# Nanobody edits at an interface with adenylyl-sulfate kinase

Target, adenylyl-sulfate kinase: MKGATIWFTGLPCSGKTTVADKVYNILKERGYKVERLDGDIIRKSPISKDLGFSKEDRRKNLERVAFIAKLLSRNDVIVLATFVSPYNEIRRDIKEIIGPDRFHLVWTRCPVEVCIERDVKGMYKKALAGEIQNFTGIDDPFEEPTDPAADLILDTDKEDIDESVEKVLAYMKRRGLIE

Starting nanobody, numbered sequentially along the chain: QVQLQESGGGLVQAGGSLRLSCAASGSTLYSYAVGWYRQAPGKEREFVAGIVASVLTKYADSVKGRFTISRDNAKNTVYLQMNSLKPEDTAVYYCAVARLNRSRPISFEAKAMDYWGQGTQVTVSS

Folding the sequences together gives this model.
């Protein structure tokens, strides 16, 4: 079994965590070695609890996570990473750190207005009021994946969760990551 | 291409109320950030209130608690309910929209707006 990183990118509230958690549970039940790397969890851990939310600190966080994903992936672990990761430059850096042959980019593509409707925690509202800085979708842009392009696009505003999960599993099977 | 038509302006005594409407044609307002702006004689155009989606609103400090922005997607219309009006609220009121795009920040700065209405006059007498 070959390890790899499936890196989910997308706006806050675009469905990254929901899809990744379901894929994780399915693969774990099938006996694969899998790990979840989630932005909120990492930020509370010793890995990144020292970091703020400046552009510089957000880059440092993603570089640290990419290095962890590299180590896991080369040791036959399937990594399911869920991070907004909003810029092509950052995604290129992450791909290079992990290794191009082990990196798979999945875009949870969702219009910002739909993500705003889904935000029960009111994070978009706090960001618009200036209470949160550098919030992707309000005062910070999300660049469409072009370089690197997404290996798989999930239109999470048009498909239910089970459809999205099946697309990820089918992609992983086509790439020989799972049976 | 969206076209915007304001209505509901007029003359009102201080303490009174008006409701402005911004009706759109050519595209759904749900795909846009929608803002109300005003310009008094000799002053720069200023932001009054804005709405994104059905839930995300923002207000200028000078109108908080007195003005309410809302939308009716079935009528493709955004409203500005103006209560407790003061003479300093006298201005031409404009609605404007900016297409929502995940690749651009959401901003209610006037220069960020893509399309403007013609304006409707609100006059608040003493």
């Amino acid at each position: 079994m070959k390890g790899a990183t499936i890196w989910f990118t997308g706006l806050p509230c675009s469905g990254k965590t929901t899809v990744a958690d379901k894929v994780y549970n399915i693969l774990k039940e099938r006996g694969y070695k899998v790990e979840r790397l989630d932005g909120d969890i990492i930020r509370k851990s010793p890995i990144s609890k020292d970091l703020g939310f400046s552009k510089e600190d957000r880059r440092k966080n993603l570089e640290r996570v990419a290095f962890i994903a590299k180590l896991l992936s080369r040791n036959d672990v399937i990594v399911l990473a869920t991070f907004v990761s909003p810029y092509n430059e950052i995604r290129r850096d992450i791909k290079e750190i992990i290794g191009p042959d082990r990196f798979h980019l999945v875009w949870t593509r969702c219009p910002v207005e739909v993500c705003i409707e889904r935000d029960v925690k009111g994070m978009y509202k706090k960001a618009l009021a200036g209470e949160i800085q550098n919030f992707t979708g309000i005062d910070d842009p999300f660049e469409e994946p072009t370089d690197p392009a997404a290996d798989l696009i999930l239109d999470t505003d048009k498909e239910d969760i089970d459809e999205s999960v099946e697309k990820v599993l089918a992609y992983m099977k086509r790439r020989g990551l799972i049976e | 291409q969206v076209q915007l038509q304001e209505s509901g302006g007029g003359l009102v005594q201080a303490g009174g109320s008006l409701r402005l409407s911004c009706a759109a044609s050519g595209s759904t307002l749900y795909s846009y950030a929608v803002g109300w702006y005003r310009q008094a004689p000799g002053k720069e155009r200023e932001f009054v209130a804005g709405i994104v989606a059905s839930v995300l609103t923002k207000y200028a400090d000078s109108v908080k608690g007195r003005f309410t922005i809302s939308r009716d997607n079935a009528k493709n219309t955004v409203y500005l309910q103006m209560n407790s009006l003061k003479p300093e609220d006298t201005a031409v009121y404009y609605c404007a929209v900016a297409r929502l795009n995940r690749s651009r920040p959401i901003s209610f700065e006037a220069k960020a707006m893509d399309y403007w209405g013609q304006g409707t006059q609100v006059t608040v007498s003493s």

All structures and outcomes below were computed rather than measured, and real binding may differ.

## Contacts across the three CDRs

The first candidate changed binder tyrosine 30 to leucine, valine 55 to serine and proline 105 to alanine. Tyr30 had touched target Glu113 and hydrogen-bonded to Glu117, Val55 had met target Ile116, and Pro105 had rested on target Asp139 and Pro141. The variant was predicted to be a worse binder than the starting design. The hydrogen bond and much of this packing disappeared, plausibly because the smaller side chains fell short.

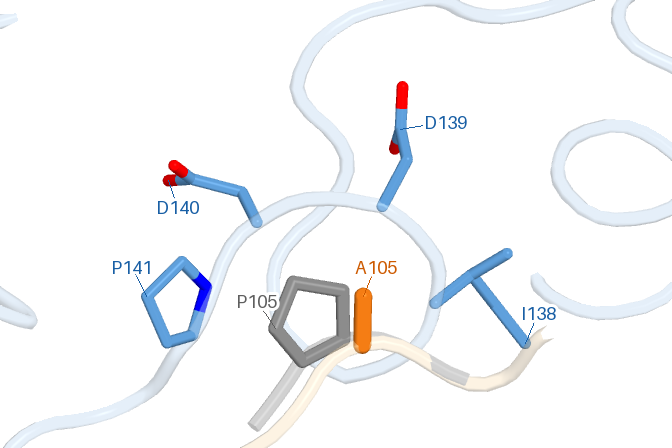
Proline 105 to alanine near target Asp139 and Pro141, with the old side chain gray, the new orange and target residues blue. The close-ups each come from a single predicted structure, whose polar contacts are dashed; the description keeps to bonds found in a majority of the models.

The second candidate changed serine 31 to arginine, valine 52 to isoleucine and arginine 102 to tyrosine. The first two had only grazed the target, whereas Arg102 had lain against target Leu11, Trp107 and Phe142 and formed a salt bridge with Glu144. The edits were expected to tighten binding, and this became the current lead. Tyr102 kept that packing and hydrogen-bonded to target Glu144. A ring may suit this largely nonpolar patch, although its contribution was not isolated.

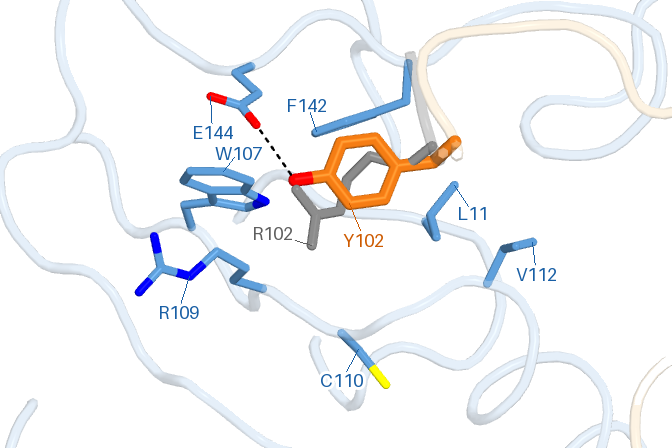
Arginine 102 to tyrosine near target Leu11, Trp107, Phe142 and Glu144.

Next came serine 54 to threonine, valine 55 to serine, tyrosine 102 to glutamate and serine 103 to glycine. Ser54 had hydrogen-bonded to target Glu117 and Ser103 to the target Phe142 backbone, while Val55 and Tyr102 had supplied packing. Predicted affinity rose, and all four edits were carried forward. Thr54 added packing on target Glu117, Ser55 lost most contact, and Glu102 bonded to the target Val112 backbone, close to the like charge of Glu113. New packing by binder Arg31, Ile52 and Ala53 may have helped offset the costs.

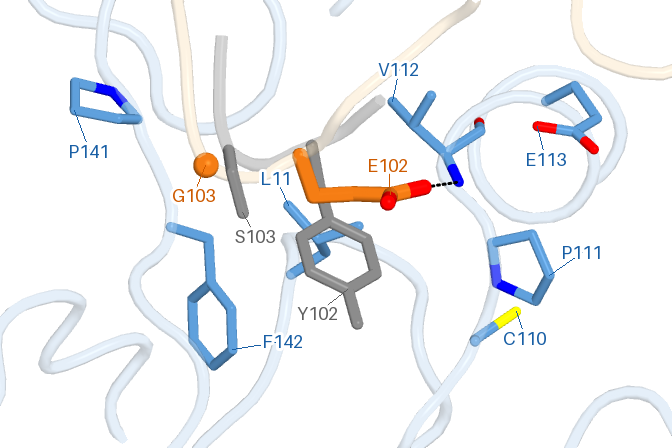
Tyrosine 102 to glutamate and serine 103 to glycine near target Val112, Glu113 and Phe142.

## CDR3 and the target loop around Phe142

The fourth candidate changed threonine 57 to serine, glycine 103 to lysine and proline 105 to leucine. Thr57 and Gly103 had made only light contact, while Pro105 had rested on target Asp139. It was computed to bind far less strongly than the current lead. No reliable pose emerged, though replacing both a glycine and a proline could have altered the shape of CDR3.

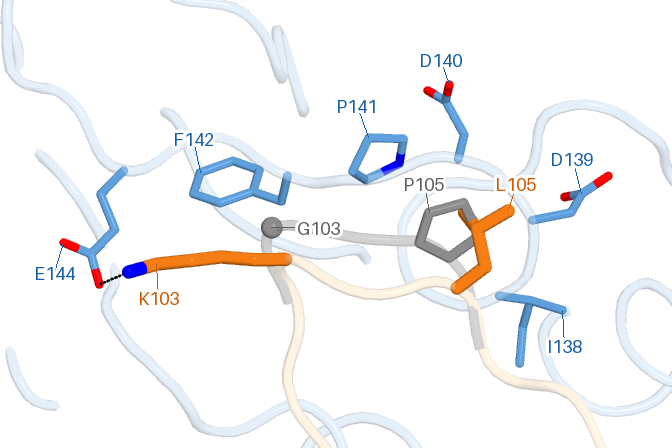
Proline 105 to leucine and glycine 103 to lysine near target Asp139, Pro141 and Phe142.

The fifth combined arginine 31 to tyrosine, leucine 56 to tyrosine, glutamate 102 to aspartate and arginine 104 to tyrosine. Arg31 had formed a salt bridge with target Glu113, and Leu56 had nestled among target Ile116, Tyr124, Lys125 and Leu128. The prediction was strongly unfavorable. The binder could not be placed with confidence, so a lost charge pair and crowding at position 56 remained conjectures.

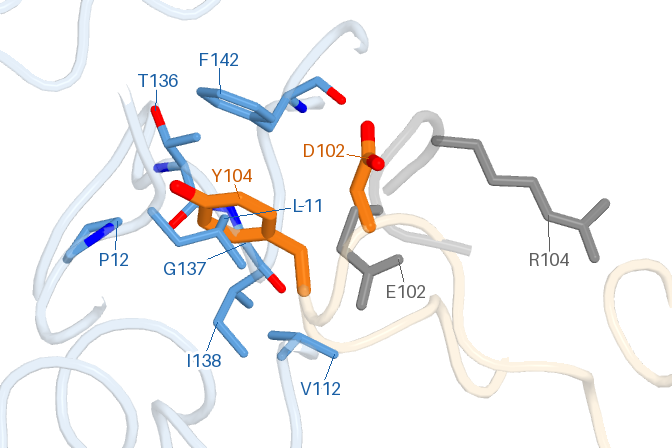
Glutamate 102 to aspartate and arginine 104 to tyrosine, overlaid on the earlier pose near target Val112, Ile138 and Phe142.

The sixth changed threonine 54 to serine, threonine 57 to leucine, leucine 100 to phenylalanine and glycine 103 to serine. Thr54 had engaged target Glu117, and Leu100 had covered target Val112 and Glu113. The modelled interaction lost much of its strength. Phe100 kept the same partners and Ser103 bonded to target Phe142, but binder Ile52 and Ala53 lost packing, suggesting that CDR2 had shifted.

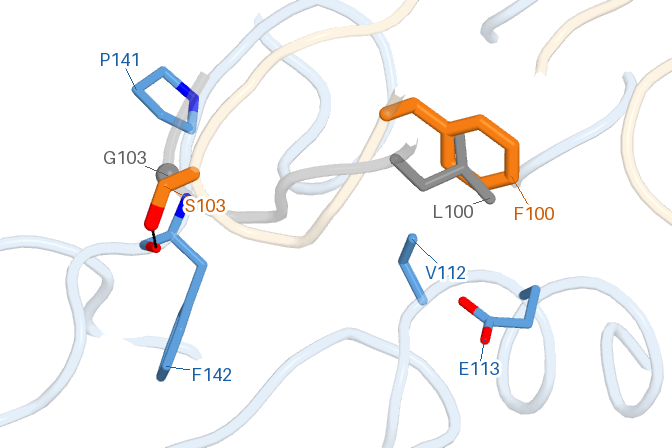
Leucine 100 to phenylalanine and glycine 103 to serine near target Val112, Glu113 and Phe142.

The seventh changed threonine 54 to serine, glutamate 102 to tyrosine and glutamate 109 to arginine. Glu102 had bonded to target Val112, while binder Glu109 had no stable partner. In the prediction, it looked a worse binder than the current lead. Tyr102 reached target Leu11 and Glu144, but binder Arg31 lost its salt bridge and positions 52 and 54 lost packing, which may have outweighed that gain.

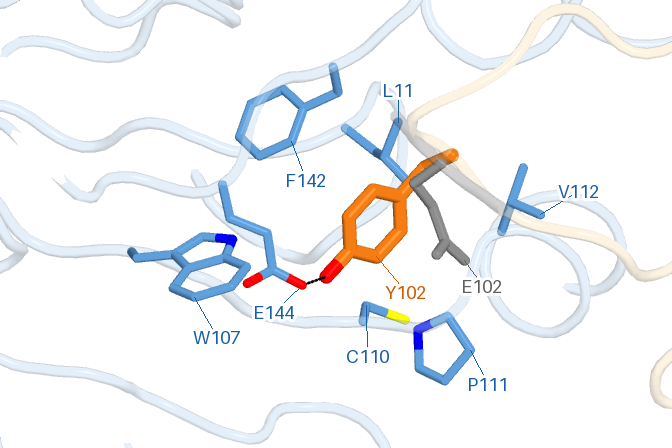
Glutamate 102 to tyrosine near target Leu11, Phe142 and Glu144.

The eighth changed arginine 31 to serine, glutamate 102 to tyrosine and glycine 103 to serine, at positions that had faced target Glu113, Val112 and Phe142, respectively. Binding was expected to be much looser. Ser31 could not replace the salt bridge, and binder Ile52 and Ala53 lost packing. Tyr102 met target Leu11 and Trp107, apparently without compensating.

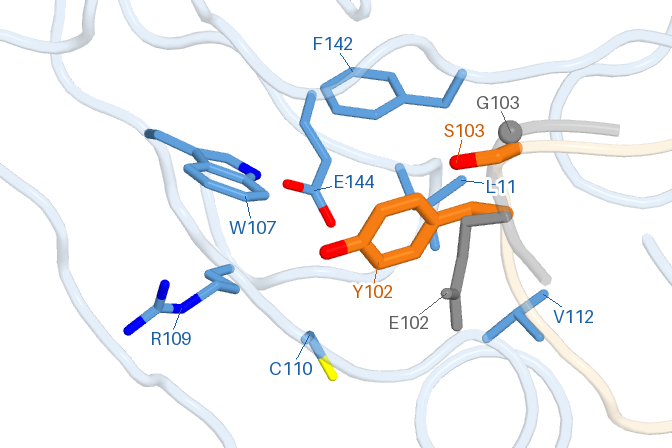
Glutamate 102 to tyrosine and glycine 103 to serine near target Leu11, Trp107 and Phe142.

The ninth changed threonine 54 to serine, glycine 103 to serine and alanine 112 to aspartate. Of these binder residues, only Thr54 had made substantial contact, with target Glu117. Predicted affinity stayed about where it was, and the current lead was retained. Ser54 kept the hydrogen bonds, and Asp112 made no lasting contact. Both serines thus seemed tolerable, pointing to Leu57 or Phe100 as the sixth candidate's likelier liability.

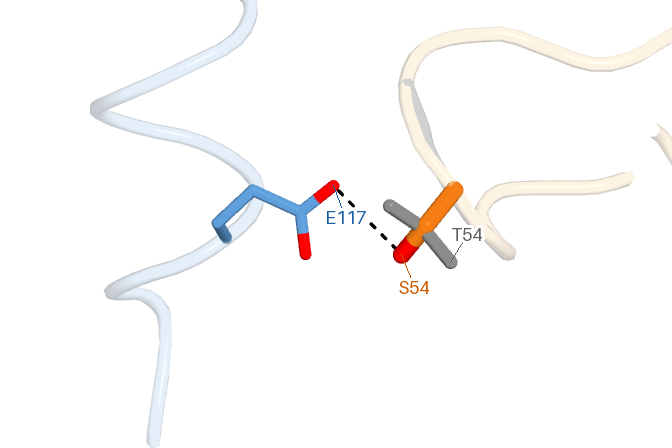
Threonine 54 to serine beside target Glu117.

## Packing by CDR2 and CDR3

The tenth candidate changed serine 55 to threonine, leucine 56 to isoleucine and glycine 103 to phenylalanine. Ser55 and Gly103 had skimmed the surface, while Leu56 had sat against target Ile116, Tyr124, Lys125 and Leu128. It was computed to bind far more weakly. Ile56 kept those partners and Phe103 reached target Trp107, Phe142 and Glu144, yet binder Arg31 lost its salt bridge. Accommodating the ring may have displaced the binder elsewhere.

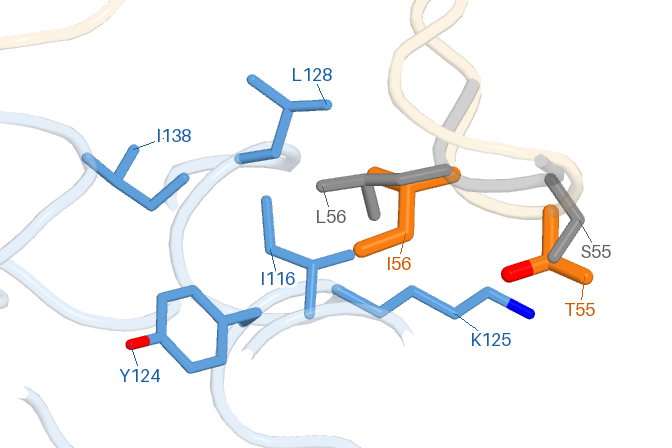
Leucine 56 to isoleucine and serine 55 to threonine near target Ile116, Tyr124, Lys125 and Leu128.

The eleventh changed serine 55 to valine, glutamate 102 to tyrosine and arginine 104 to glutamine. Ser55 had brushed target Glu117, Glu102 had sat near target Glu113, and Arg104 had grazed target Pro141. The prediction was favorable, and this became the current lead. Val55 packed against target Ile116 and Glu117, Tyr102 covered the nonpolar patch and hydrogen-bonded to target Trp107, and Gln104 stayed peripheral. Binder Gly103 took over the backbone bond to target Phe142. Because Tyr102 had also appeared in weaker candidates, its value probably depended on the accompanying residues.

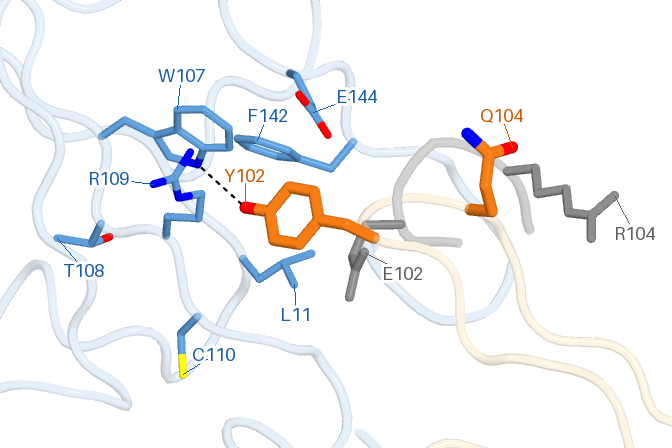
Glutamate 102 to tyrosine and arginine 104 to glutamine, with target Leu11, Trp107, Phe142 and Glu144.

The twelfth changed tyrosine 30 to arginine, glycine 103 to lysine and phenylalanine 108 to asparagine. These residues had contacted target Glu113, Phe142 and Leu128, respectively. The modelled interaction weakened greatly. No dependable pose was obtained, so the loss of aromatic packing and added bulk at position 103 were only possible causes.

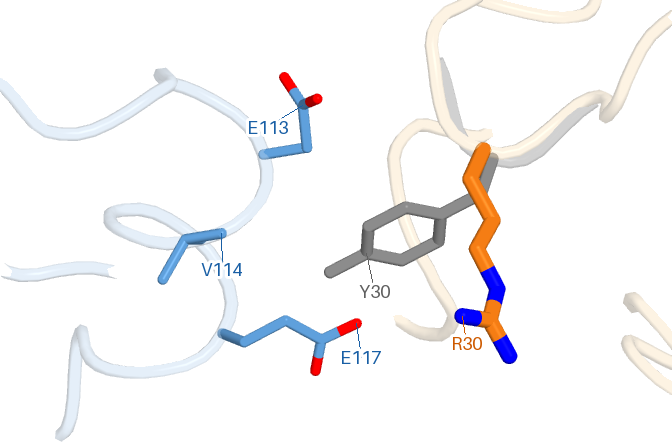
Tyrosine 30 to arginine, overlaid on the earlier pose near target Glu113 and Glu117.

The thirteenth changed tyrosine 30 to arginine, threonine 54 to serine and glycine 103 to serine, replacing partners of target Glu113, Glu117 and Phe142. It was predicted to be a much worse binder. Arg30 scarcely reached the target glutamates despite its opposite charge, and binder Tyr102 hydrogen-bonded to target Glu144 in place of Trp107. Arg30 was the main suspect, since both serines had been tolerated, albeit in an earlier lead.

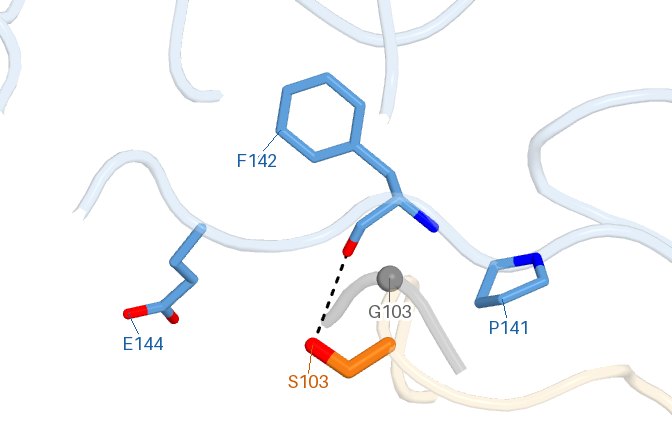
Glycine 103 to serine near target Pro141, Phe142 and Glu144.

## The target helix bearing Glu113 and Glu117

The fourteenth candidate changed threonine 54 to glycine, isoleucine 106 to leucine and lysine 111 to alanine. Thr54 had hydrogen-bonded to target Glu117, Ile106 had contacted target Val112 and Ile138, and Lys111 had no consistent partner. Predicted affinity fell. Leu106 preserved the backbone bond to target Ile138, but Gly54 lost contact, a likely cost even though binder Tyr30 gained a bond to target Glu117.

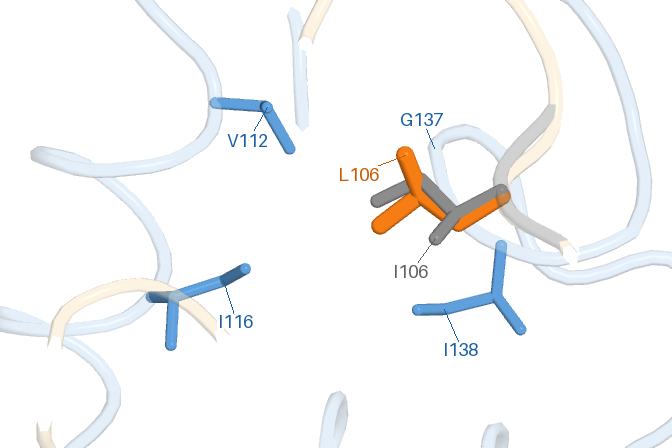
Isoleucine 106 to leucine near target Val112 and Ile138.

The fifteenth changed tyrosine 30 to glutamine, alanine 53 to histidine and glycine 103 to valine. Ala53 had fitted against target Glu113, Ile116 and Glu117, with Tyr30 also on Glu113 and Gly103 bonded to target Phe142. Binding was expected to be far looser. The pose was uncertain, but larger residues may not have fitted where alanine and glycine had been.

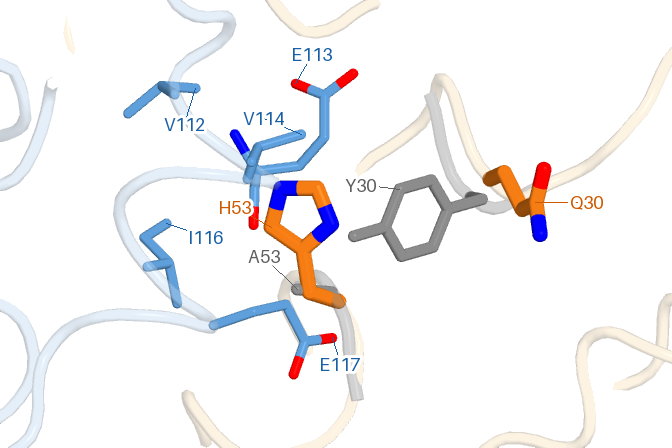
Alanine 53 to histidine and tyrosine 30 to glutamine, overlaid on the earlier pose near target Glu113, Ile116 and Glu117.

The sixteenth changed tyrosine 30 to phenylalanine, proline 105 to valine and phenylalanine 108 to glutamate. Tyr30 had touched target Glu113, Pro105 target Asp139 and Pro141, and Phe108 target Leu128. The computed effect was strongly unfavorable. Without a trustworthy pose, contacts could not explain it, although a charge beside leucine and a less rigid CDR3 were plausible costs.

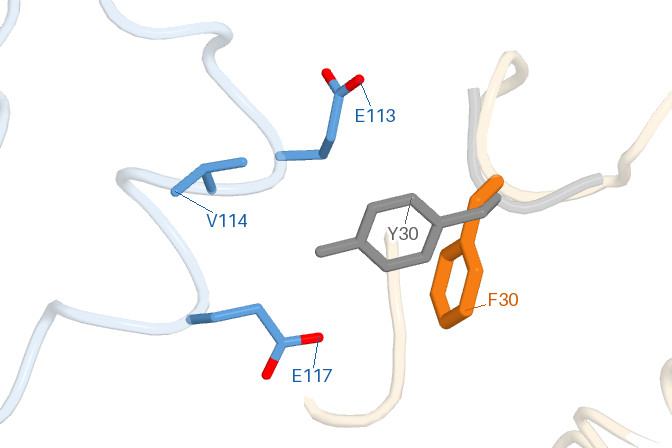
Tyrosine 30 to phenylalanine, overlaid on the earlier pose near target Glu113 and Glu117.

The seventeenth changed tyrosine 30 to leucine, isoleucine 52 to methionine, alanine 53 to leucine and threonine 54 to proline. Together these had covered target Glu113, Ile116 and Glu117. The modelled interaction was far weaker, and its geometry was unresolved. Proline lacks both the hydroxyl and the backbone NH of threonine, so it probably could not sustain the bonds to target Glu117.

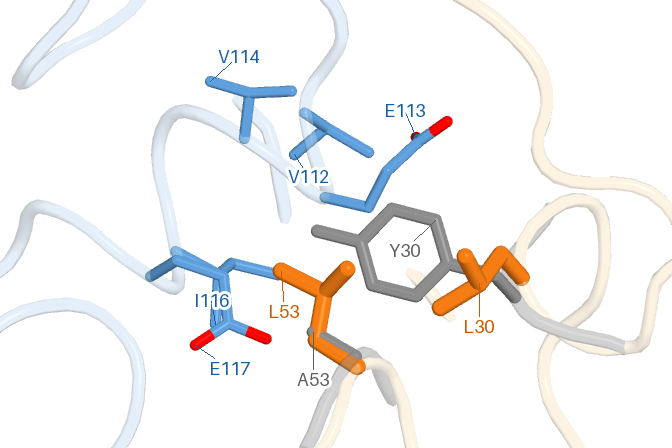
Alanine 53 to leucine and tyrosine 30 to leucine, overlaid on the earlier pose near target Glu113, Ile116 and Glu117.

## The whole interface

The eleventh candidate was the best overall, with a confidently modelled interface and far better predicted binding than the start. It carried serine 31 to arginine, valine 52 to isoleucine, serine 54 to threonine, arginine 102 to tyrosine, serine 103 to glycine and arginine 104 to glutamine.

Final sequence: QVQLQESGGGLVQAGGSLRLSCAASGSTLYRYAVGWYRQAPGKEREFVAGIIATVLTKYADSVKGRFTISRDNAKNTVYLQMNSLKPEDTAVYYCAVARLNYGQPISFEAKAMDYWGQGTQVTVSS

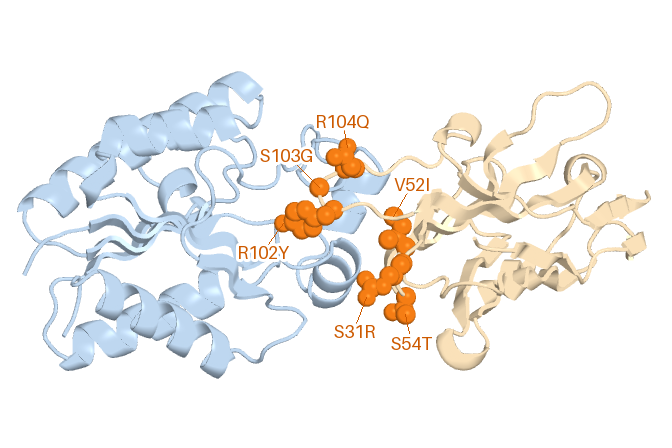
The final complex, with the target pale blue, the binder pale orange and side chains that differ from the start as orange spheres.

Against target Glu113 and Glu117, the predictions favored a binder with Tyr30 for packing, Arg31 for a salt bridge, a small Ala53 and a hydroxyl side chain at position 54. Nonpolar binder residues at 52, 55, 56, 100, 106 and 108 covered target Val112, Ile116 and Leu128. In CDR3, Tyr102 suited target Leu11, Trp107 and Phe142 when accompanied by binder Val55 and Gln104. Binder Gly103 and Ile106 paired with the target backbone, and Pro105 rested on the same target loop.

The predictions disfavored candidates that put bulk at binder positions 53 or 103, replaced Tyr30, Pro105 or Phe108, or gained CDR3 contacts at the expense of the Arg31 salt bridge. Every candidate combined several edits, so these preferences for individual positions remained inferences.